Client: The target is a eukaryotic UBC core domain-containing protein: MRHWTGTIIGPPNTVHDGRIYTLKIYCDENYPNKPPQVRFETRVAMNGVSDTGVVDLQRFPLLASWNREDTMEKVLVVLRREMASPANRKLPQPQEGTIY

The starting binder is a nanobody: QVQLVESGGGLVQAGGSLRLSCAASESTLSRYVIGWFRQAPGPEREFVATISWDGGRTYYRNSVKGRFTISRDNAKNTVYLQMNNMKPEDTAVYYCAASSSDIGGLVGLYEYWGQGTQVTVSS

A model of the two together, with the target as the first chain:
Amino acid sequence: MRHWTGTIIGPPNTVHDGRIYTLKIYCDENYPNKPPQVRFETRVAMNGVSDTGVVDLQRFPLLASWNREDTMEKVLVVLRREMASPANRKLPQPQEGTIY
Amino acid sequence: QVQLVESGGGLVQAGGSLRLSCAASESTLSRYVIGWFRQAPGPEREFVATISWDGGRTYYRNSVKGRFTISRDNAKNTVYLQMNNMKPEDTAVYYCAASSSDIGGLVGLYEYWGQGTQVTVSS
């Protein structure tokens, strides 16, 4: 299993603005035929992310129907876009920079 | 493939300065977002700073804002981390990493890593 470090810069005009999120992305031999496992290291409150930082890709429409052309970069882009969604953009956040 | 080498680490007194360099031997860094990360004994590797491929966007961990500056010199194929007003908590092995993901530096996927350079800040 291979590990990758991802980063997301919190989108402007949201409670995430100015925050930097680090994530771990795990791929085994089935990637990209199957989606990667994704976990936030930096604490975040957003729909689709568990209380231990695990990302449930099925909760994100653009990722739920994973195909082999999808990428780890797309996962990061979609997660960042969702931070700015109405459901998440004002959601109360943990203390900035804390980790799980 | 990108092979990264960090240099410029060493021992510095609190309040002092160091400049770290990140260079590639066989690839052009100008196509990559470059990040600096650090790892102190025991804790996990933490993000420090990132710079977009064109240098137009930079982002810093809050604890280093105003003290550290990331820059790039594409003519020298090198990215720098200028570290000023250093504190004992800055003590760590510093790593540079390269990401081909470049949405203005807004996300990064760091695939290539250097071997690290030790930075030690004494009181």

Consultant: Every structure here, and every verdict on whether binding rises, falls or holds, is computed rather than measured.

Client: Numbering sequentially along each chain, does isoleucine in place of the binder's Gly108 sacrifice binding strength?

Consultant: No, predicted strength improves, and this becomes the incumbent, the design the next mutation builds on. This CDR3 position keeps its backbone pairing with target Thr7, though another hydrogen bond to Thr7 goes. Isoleucine favors an extended backbone, so it may steady the loop against the target's strand.

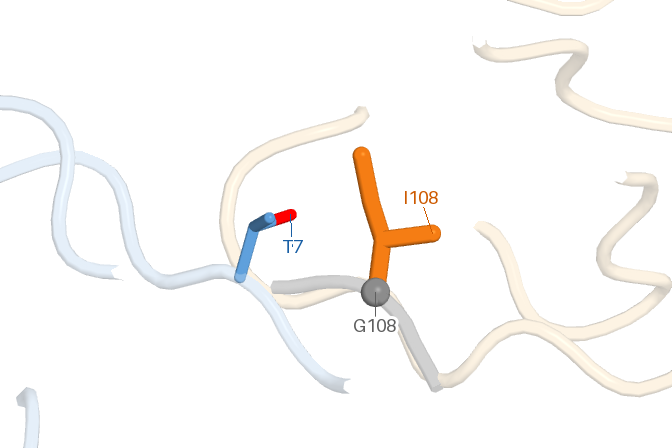
Isoleucine in place of Gly108 beside target Thr7, with the old residue gray, the new orange and the target blue. Here and below, any dashes link polar atoms that lie close in one sampled model; the text goes by what most predictions agree on, which may be fewer bonds.

Client: Would a variant with tryptophan in place of Tyr59, phenylalanine in place of Leu106 and tyrosine in place of Leu109 beat the incumbent?

Consultant: Probably not; it is predicted to fall far short. Position 59, in CDR2, still meets target Ile9. In CDR3, 106 keeps target Ile9 and Arg80, and 109 keeps target Trp4, Met72 and Glu73. These unchanged partners don't explain the drop.

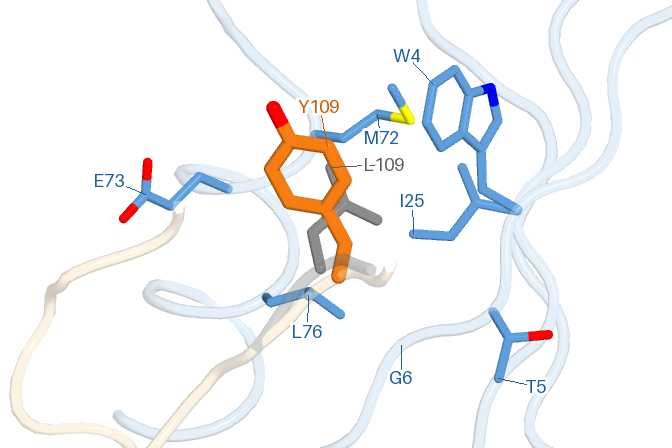
Tyrosine in place of Leu109, near target Trp4, Met72 and Glu73.

Client: Does phenylalanine in place of Tyr110 strengthen or weaken the complex?

Consultant: It weakens it, by prediction. This CDR3 residue still pairs with the backbone of target Thr5 and rests against Thr7. Only the hydroxyl is removed, suggesting that a polar tip suits this threonine surface.

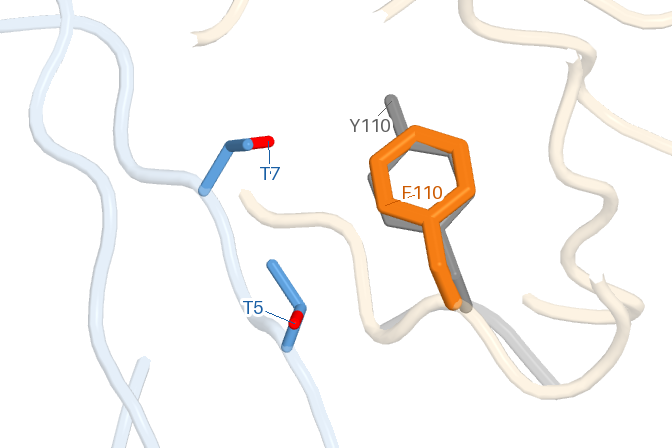
Phenylalanine in place of Tyr110, beside target Thr5 and Thr7.

Client: Does asparagine in place of Tyr110 sacrifice binding strength?

Consultant: Yes, the predicted loss is large. The binder cannot be placed reliably, so its new contacts are unknown. Presumably a short polar side chain cannot replace the ring lying against target Thr7.

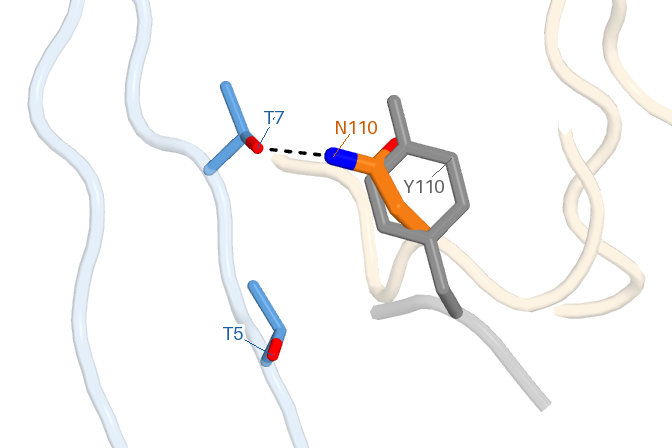
Asparagine in place of Tyr110, with target Thr5 and Thr7.

Client: If built, would a variant with tyrosine in place of Ile108 bind better than the incumbent?

Consultant: Probably not; it is expected to fall short. The backbone bond to target Thr7 survives, so contacts don't explain it. Isoleucine's branching near the backbone may support the pairing better.

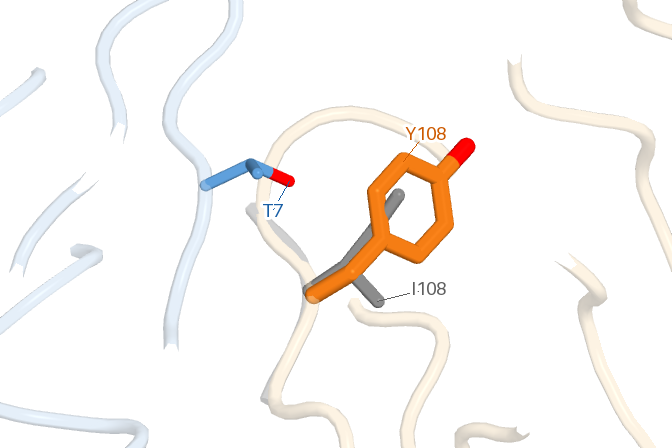
Tyrosine in place of Ile108, beside target Thr7.

Client: Do glutamine in place of Ser101, asparagine in place of Leu109 and tryptophan in place of Tyr110 strengthen or weaken the complex?

Consultant: They weaken the modelled complex. Position 101 loses its faint touch on target Glu73. Asn109 keeps target Trp4 and hydrogen-bonds to the Thr5 backbone, but leaves Met72 and Glu73. Trp110 adds a hydrogen bond to target Thr7. Nearby, the backbone bond with target Ile9 shifts from binder Leu106 to Gly105, and binder Val107 leaves target Leu76. New polar bonds may not repay lost hydrophobic contact, though no single mutation can be blamed.

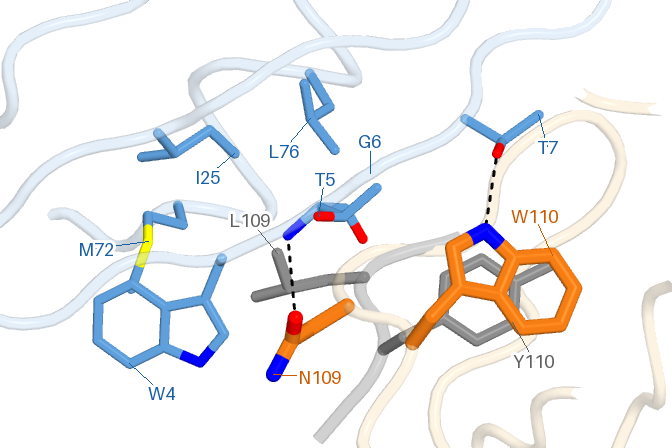
Asparagine in place of Leu109 and tryptophan in place of Tyr110, near target Trp4, Thr5 and Thr7.

Client: Do phenylalanine in place of Tyr59, leucine in place of Ile108 and phenylalanine in place of Leu109 cost binding strength?

Consultant: Yes, computed strength falls sharply. Phe59 stays on target Ile9, while Phe109 trades target Glu73 for Ile25. Leu108 loses the backbone bond to target Thr7 and only grazes the surface, so the combination may disturb the strand pairing.

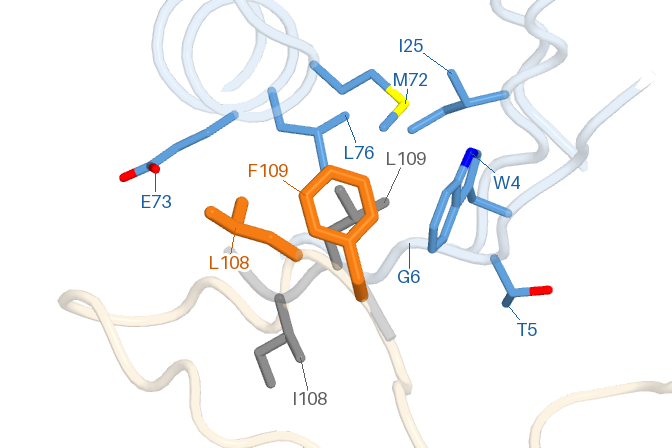
Phenylalanine in place of Leu109 and leucine in place of Ile108, near target Trp4, Ile25 and Met72.

Client: Would tyrosine in place of Leu109, on its own, beat the incumbent?

Consultant: Probably not; predicted binding is far weaker. Tyrosine meets the same target residues, Trp4, Met72 and Glu73, but its bulky, polar-tipped ring probably fits poorly between strand and helix. This mutation alone could account for the second round's result.

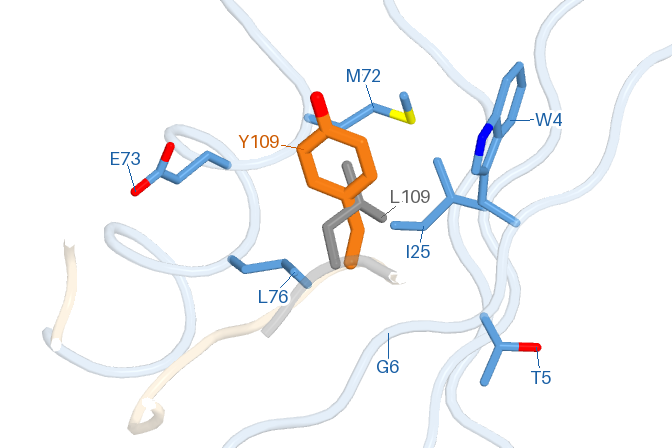
Tyrosine in place of Leu109, among target Trp4, Met72, Glu73 and Leu76.

Client: Do phenylalanine in place of Gly105, glutamate in place of Leu106 and tyrosine in place of Glu111 strengthen or weaken the complex?

Consultant: They strengthen it in the prediction, and all three CDR3 mutations join the incumbent. Phe105 lies against target Ile9, which glycine only brushed. Glu106 keeps the backbone bond to Ile9 and stays against target Arg80, where its negative charge may help. Tyr111 keeps target Trp4 and hydrogen-bonds to target Glu73, where the old glutamate faced a like charge. Any of these could contribute.

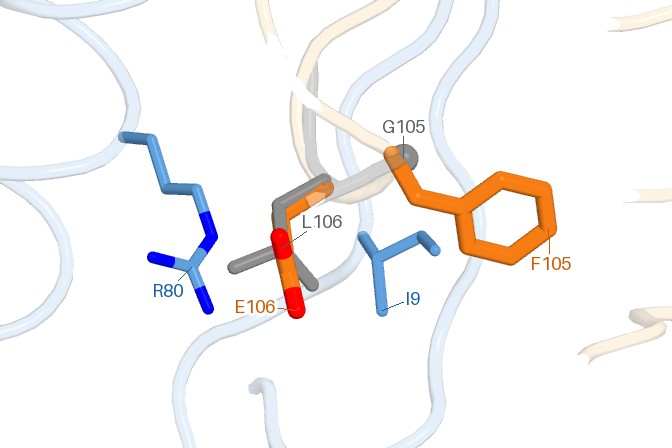
Glutamate in place of Leu106 and phenylalanine in place of Gly105, beside target Ile9 and Arg80.

Client: Does isoleucine in place of Ser101 sacrifice binding strength?

Consultant: No, predicted strength is preserved. Neither residue holds a steady target contact from this CDR3 position, and with no gain the incumbent keeps serine.

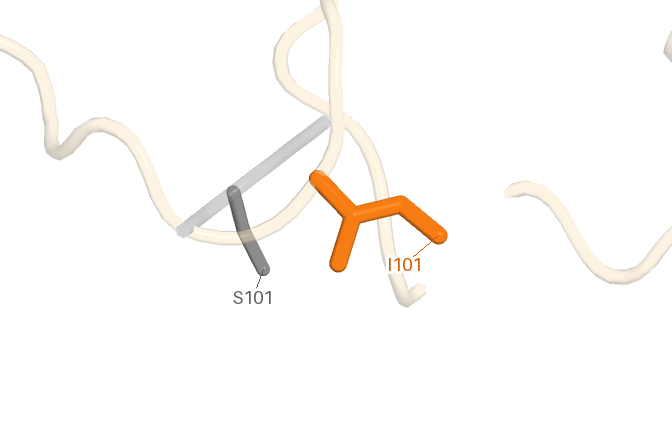
Isoleucine in place of Ser101, with no target residue close enough to draw.

Client: Assuming a variant with threonine in place of Ile103 were built, would it beat the incumbent?

Consultant: Probably not; they are expected to be even, so isoleucine stays. Threonine keeps this CDR3 position against Glu73 on the target's helix and also reaches Val77, without evident benefit.

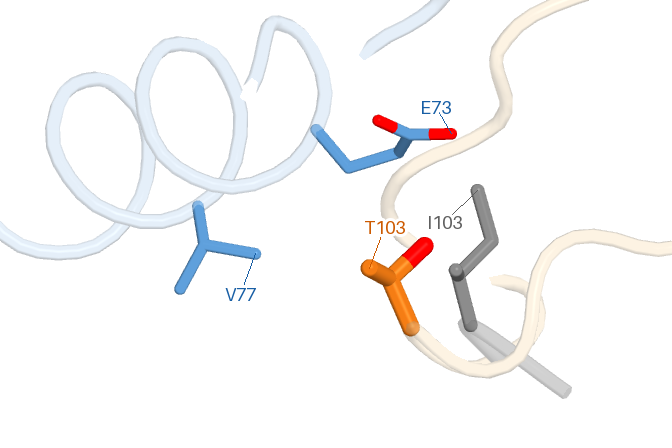
Threonine in place of Ile103, beside target Glu73 and Val77.

Client: Does lysine in place of Thr58 strengthen or weaken the complex?

Consultant: Neither, as modelled. This CDR2 position has no lasting target contact before or after, so the added charge probably finds no partner. The incumbent stands.

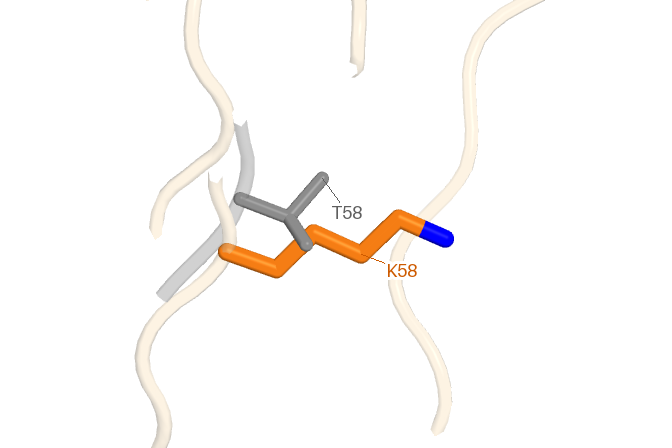
Lysine in place of Thr58, with no target residue within drawing range.

Client: Does phenylalanine in place of Tyr111 give up binding strength?

Consultant: No, computed strength holds, though the incumbent keeps tyrosine. The ring stays on target Trp4 while the hydrogen bond to target Glu73 disappears, so that bond looks dispensable.

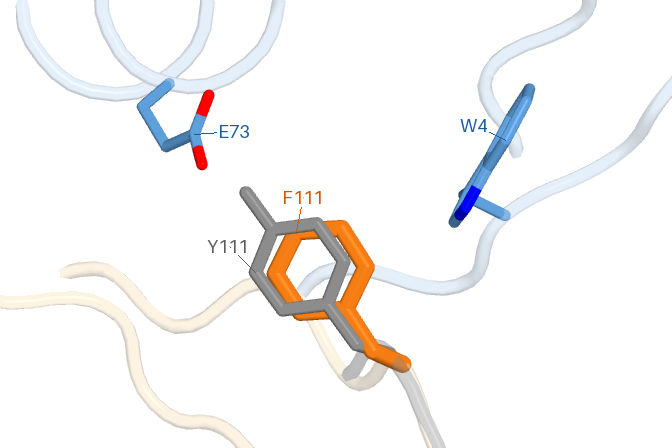
Phenylalanine in place of Tyr111, beside target Trp4 and Glu73.

Client: Would a variant with phenylalanine in place of Leu109 outdo the incumbent?

Consultant: Probably not; it is predicted to bind less well. The ring keeps target Trp4, Met72 and Glu73 and reaches Ile25, but loses Leu76. Since phenylalanine is also hydrophobic, leucine's size and shape seem to matter.

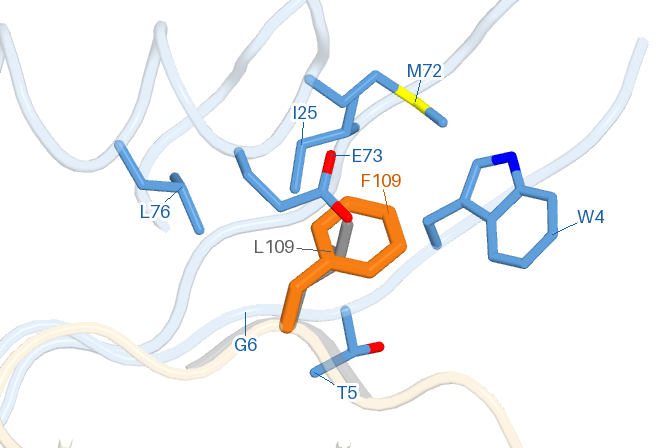
Phenylalanine in place of Leu109, among target Trp4, Ile25, Met72 and Leu76.

Client: Do aspartate in place of Gly56, alanine in place of Ser99 and phenylalanine in place of Tyr110 strengthen or weaken the complex?

Consultant: They weaken the predicted complex. Positions 56 in CDR2 and 99 in CDR3 have no stable target contact either way. Phe110 keeps its backbone bond to target Thr5 but comes away from Thr7. It is the likeliest cause, since it also hurts alone.

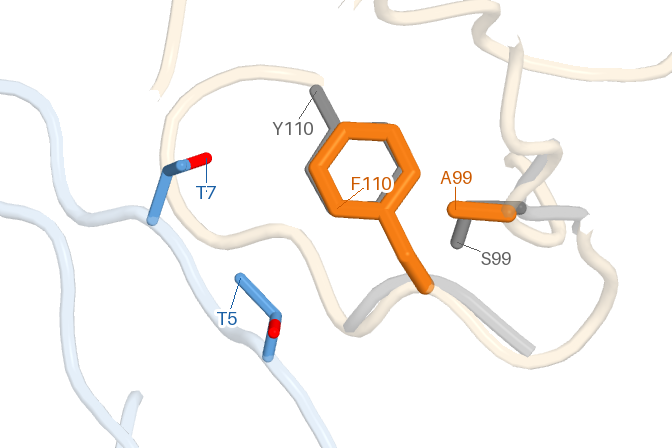
Phenylalanine in place of Tyr110 and alanine in place of Ser99, with target Thr5 and Thr7.

Client: Do asparagine in place of Phe105, leucine in place of Val107 and leucine in place of Ile108 sacrifice binding strength?

Consultant: Yes, modelled strength drops. Asn105 only skims target Ile9. Leu107 adds target Ile8 to its helix contacts, Leu76, Val77 and Arg80, and Leu108 keeps the backbone bond to target Thr7. Losing the ring, or the strand-favoring branching at 107 and 108, could be responsible; this round cannot separate them.

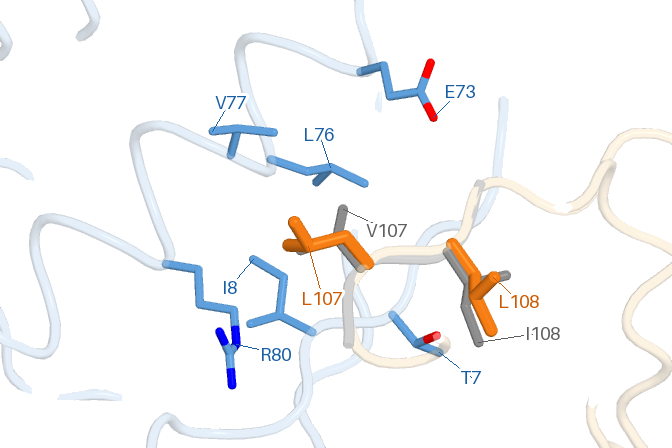
Leucine in place of both Val107 and Ile108, near target Thr7, Ile8, Leu76 and Arg80.

Client: If built, would a variant with alanine in place of Tyr59 beat the incumbent?

Consultant: Most likely, yes; predicted binding improves, and it becomes the incumbent. Tyrosine presses against target Ile9 and Ile20, which alanine hardly reaches. Reduced contact doesn't explain a gain, though a smaller residue might ease crowding around Ile9, where binder Phe105 also sits.

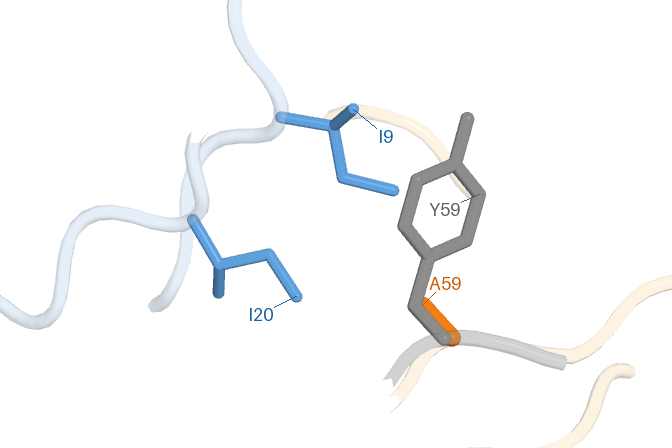
Alanine in place of Tyr59, near target Ile9 and Ile20.

Client: Which design is best overall?

Consultant: The one carrying Ala59, Phe105, Glu106, Ile108 and Tyr111, which is predicted to bind far better than the start: QVQLVESGGGLVQAGGSLRLSCAASESTLSRYVIGWFRQAPGPEREFVATISWDGGRTAYRNSVKGRFTISRDNAKNTVYLQMNNMKPEDTAVYYCAASSSDIGFEVILYYYWGQGTQVTVSS

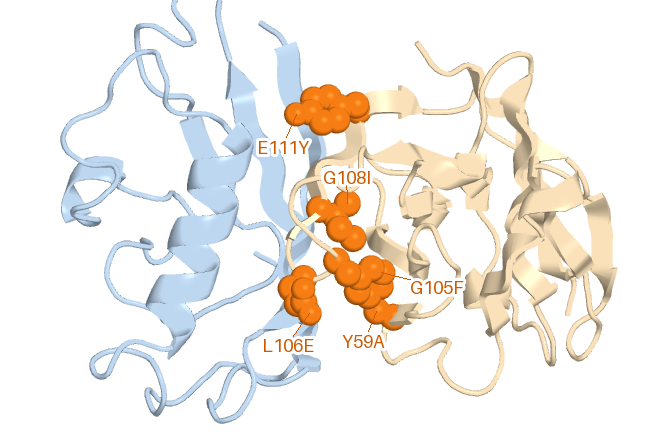
The whole final complex, target pale blue and binder pale orange, with side chains that differ from the start as orange spheres.

Client: What does this target want from a binder?

Consultant: The predictions favor a CDR3 that runs along the target's strand, with the backbones of binder positions 106, 108 and 110 bonded to target Ile9, Thr7 and Thr5. They prefer isoleucine at 108, leucine at 109 between target Trp4 and the helix, and tyrosine at 110. Binder Val107 lies against that helix, while framework Phe37, Phe47 and Trp113 cover the target's strands.

They also favor, as a set, phenylalanine at 105, glutamate at 106 near target Arg80, and an uncharged aromatic ring at 111 near target Trp4 and Glu73. Alongside these, small alanine is preferred to tyrosine at 59. The mutations tried alone at 58, 101 and 103 offer no predicted gain. The choices to avoid are glycine or tyrosine at 108, aromatic rings at 109, and removing the hydroxyl or the ring at 110.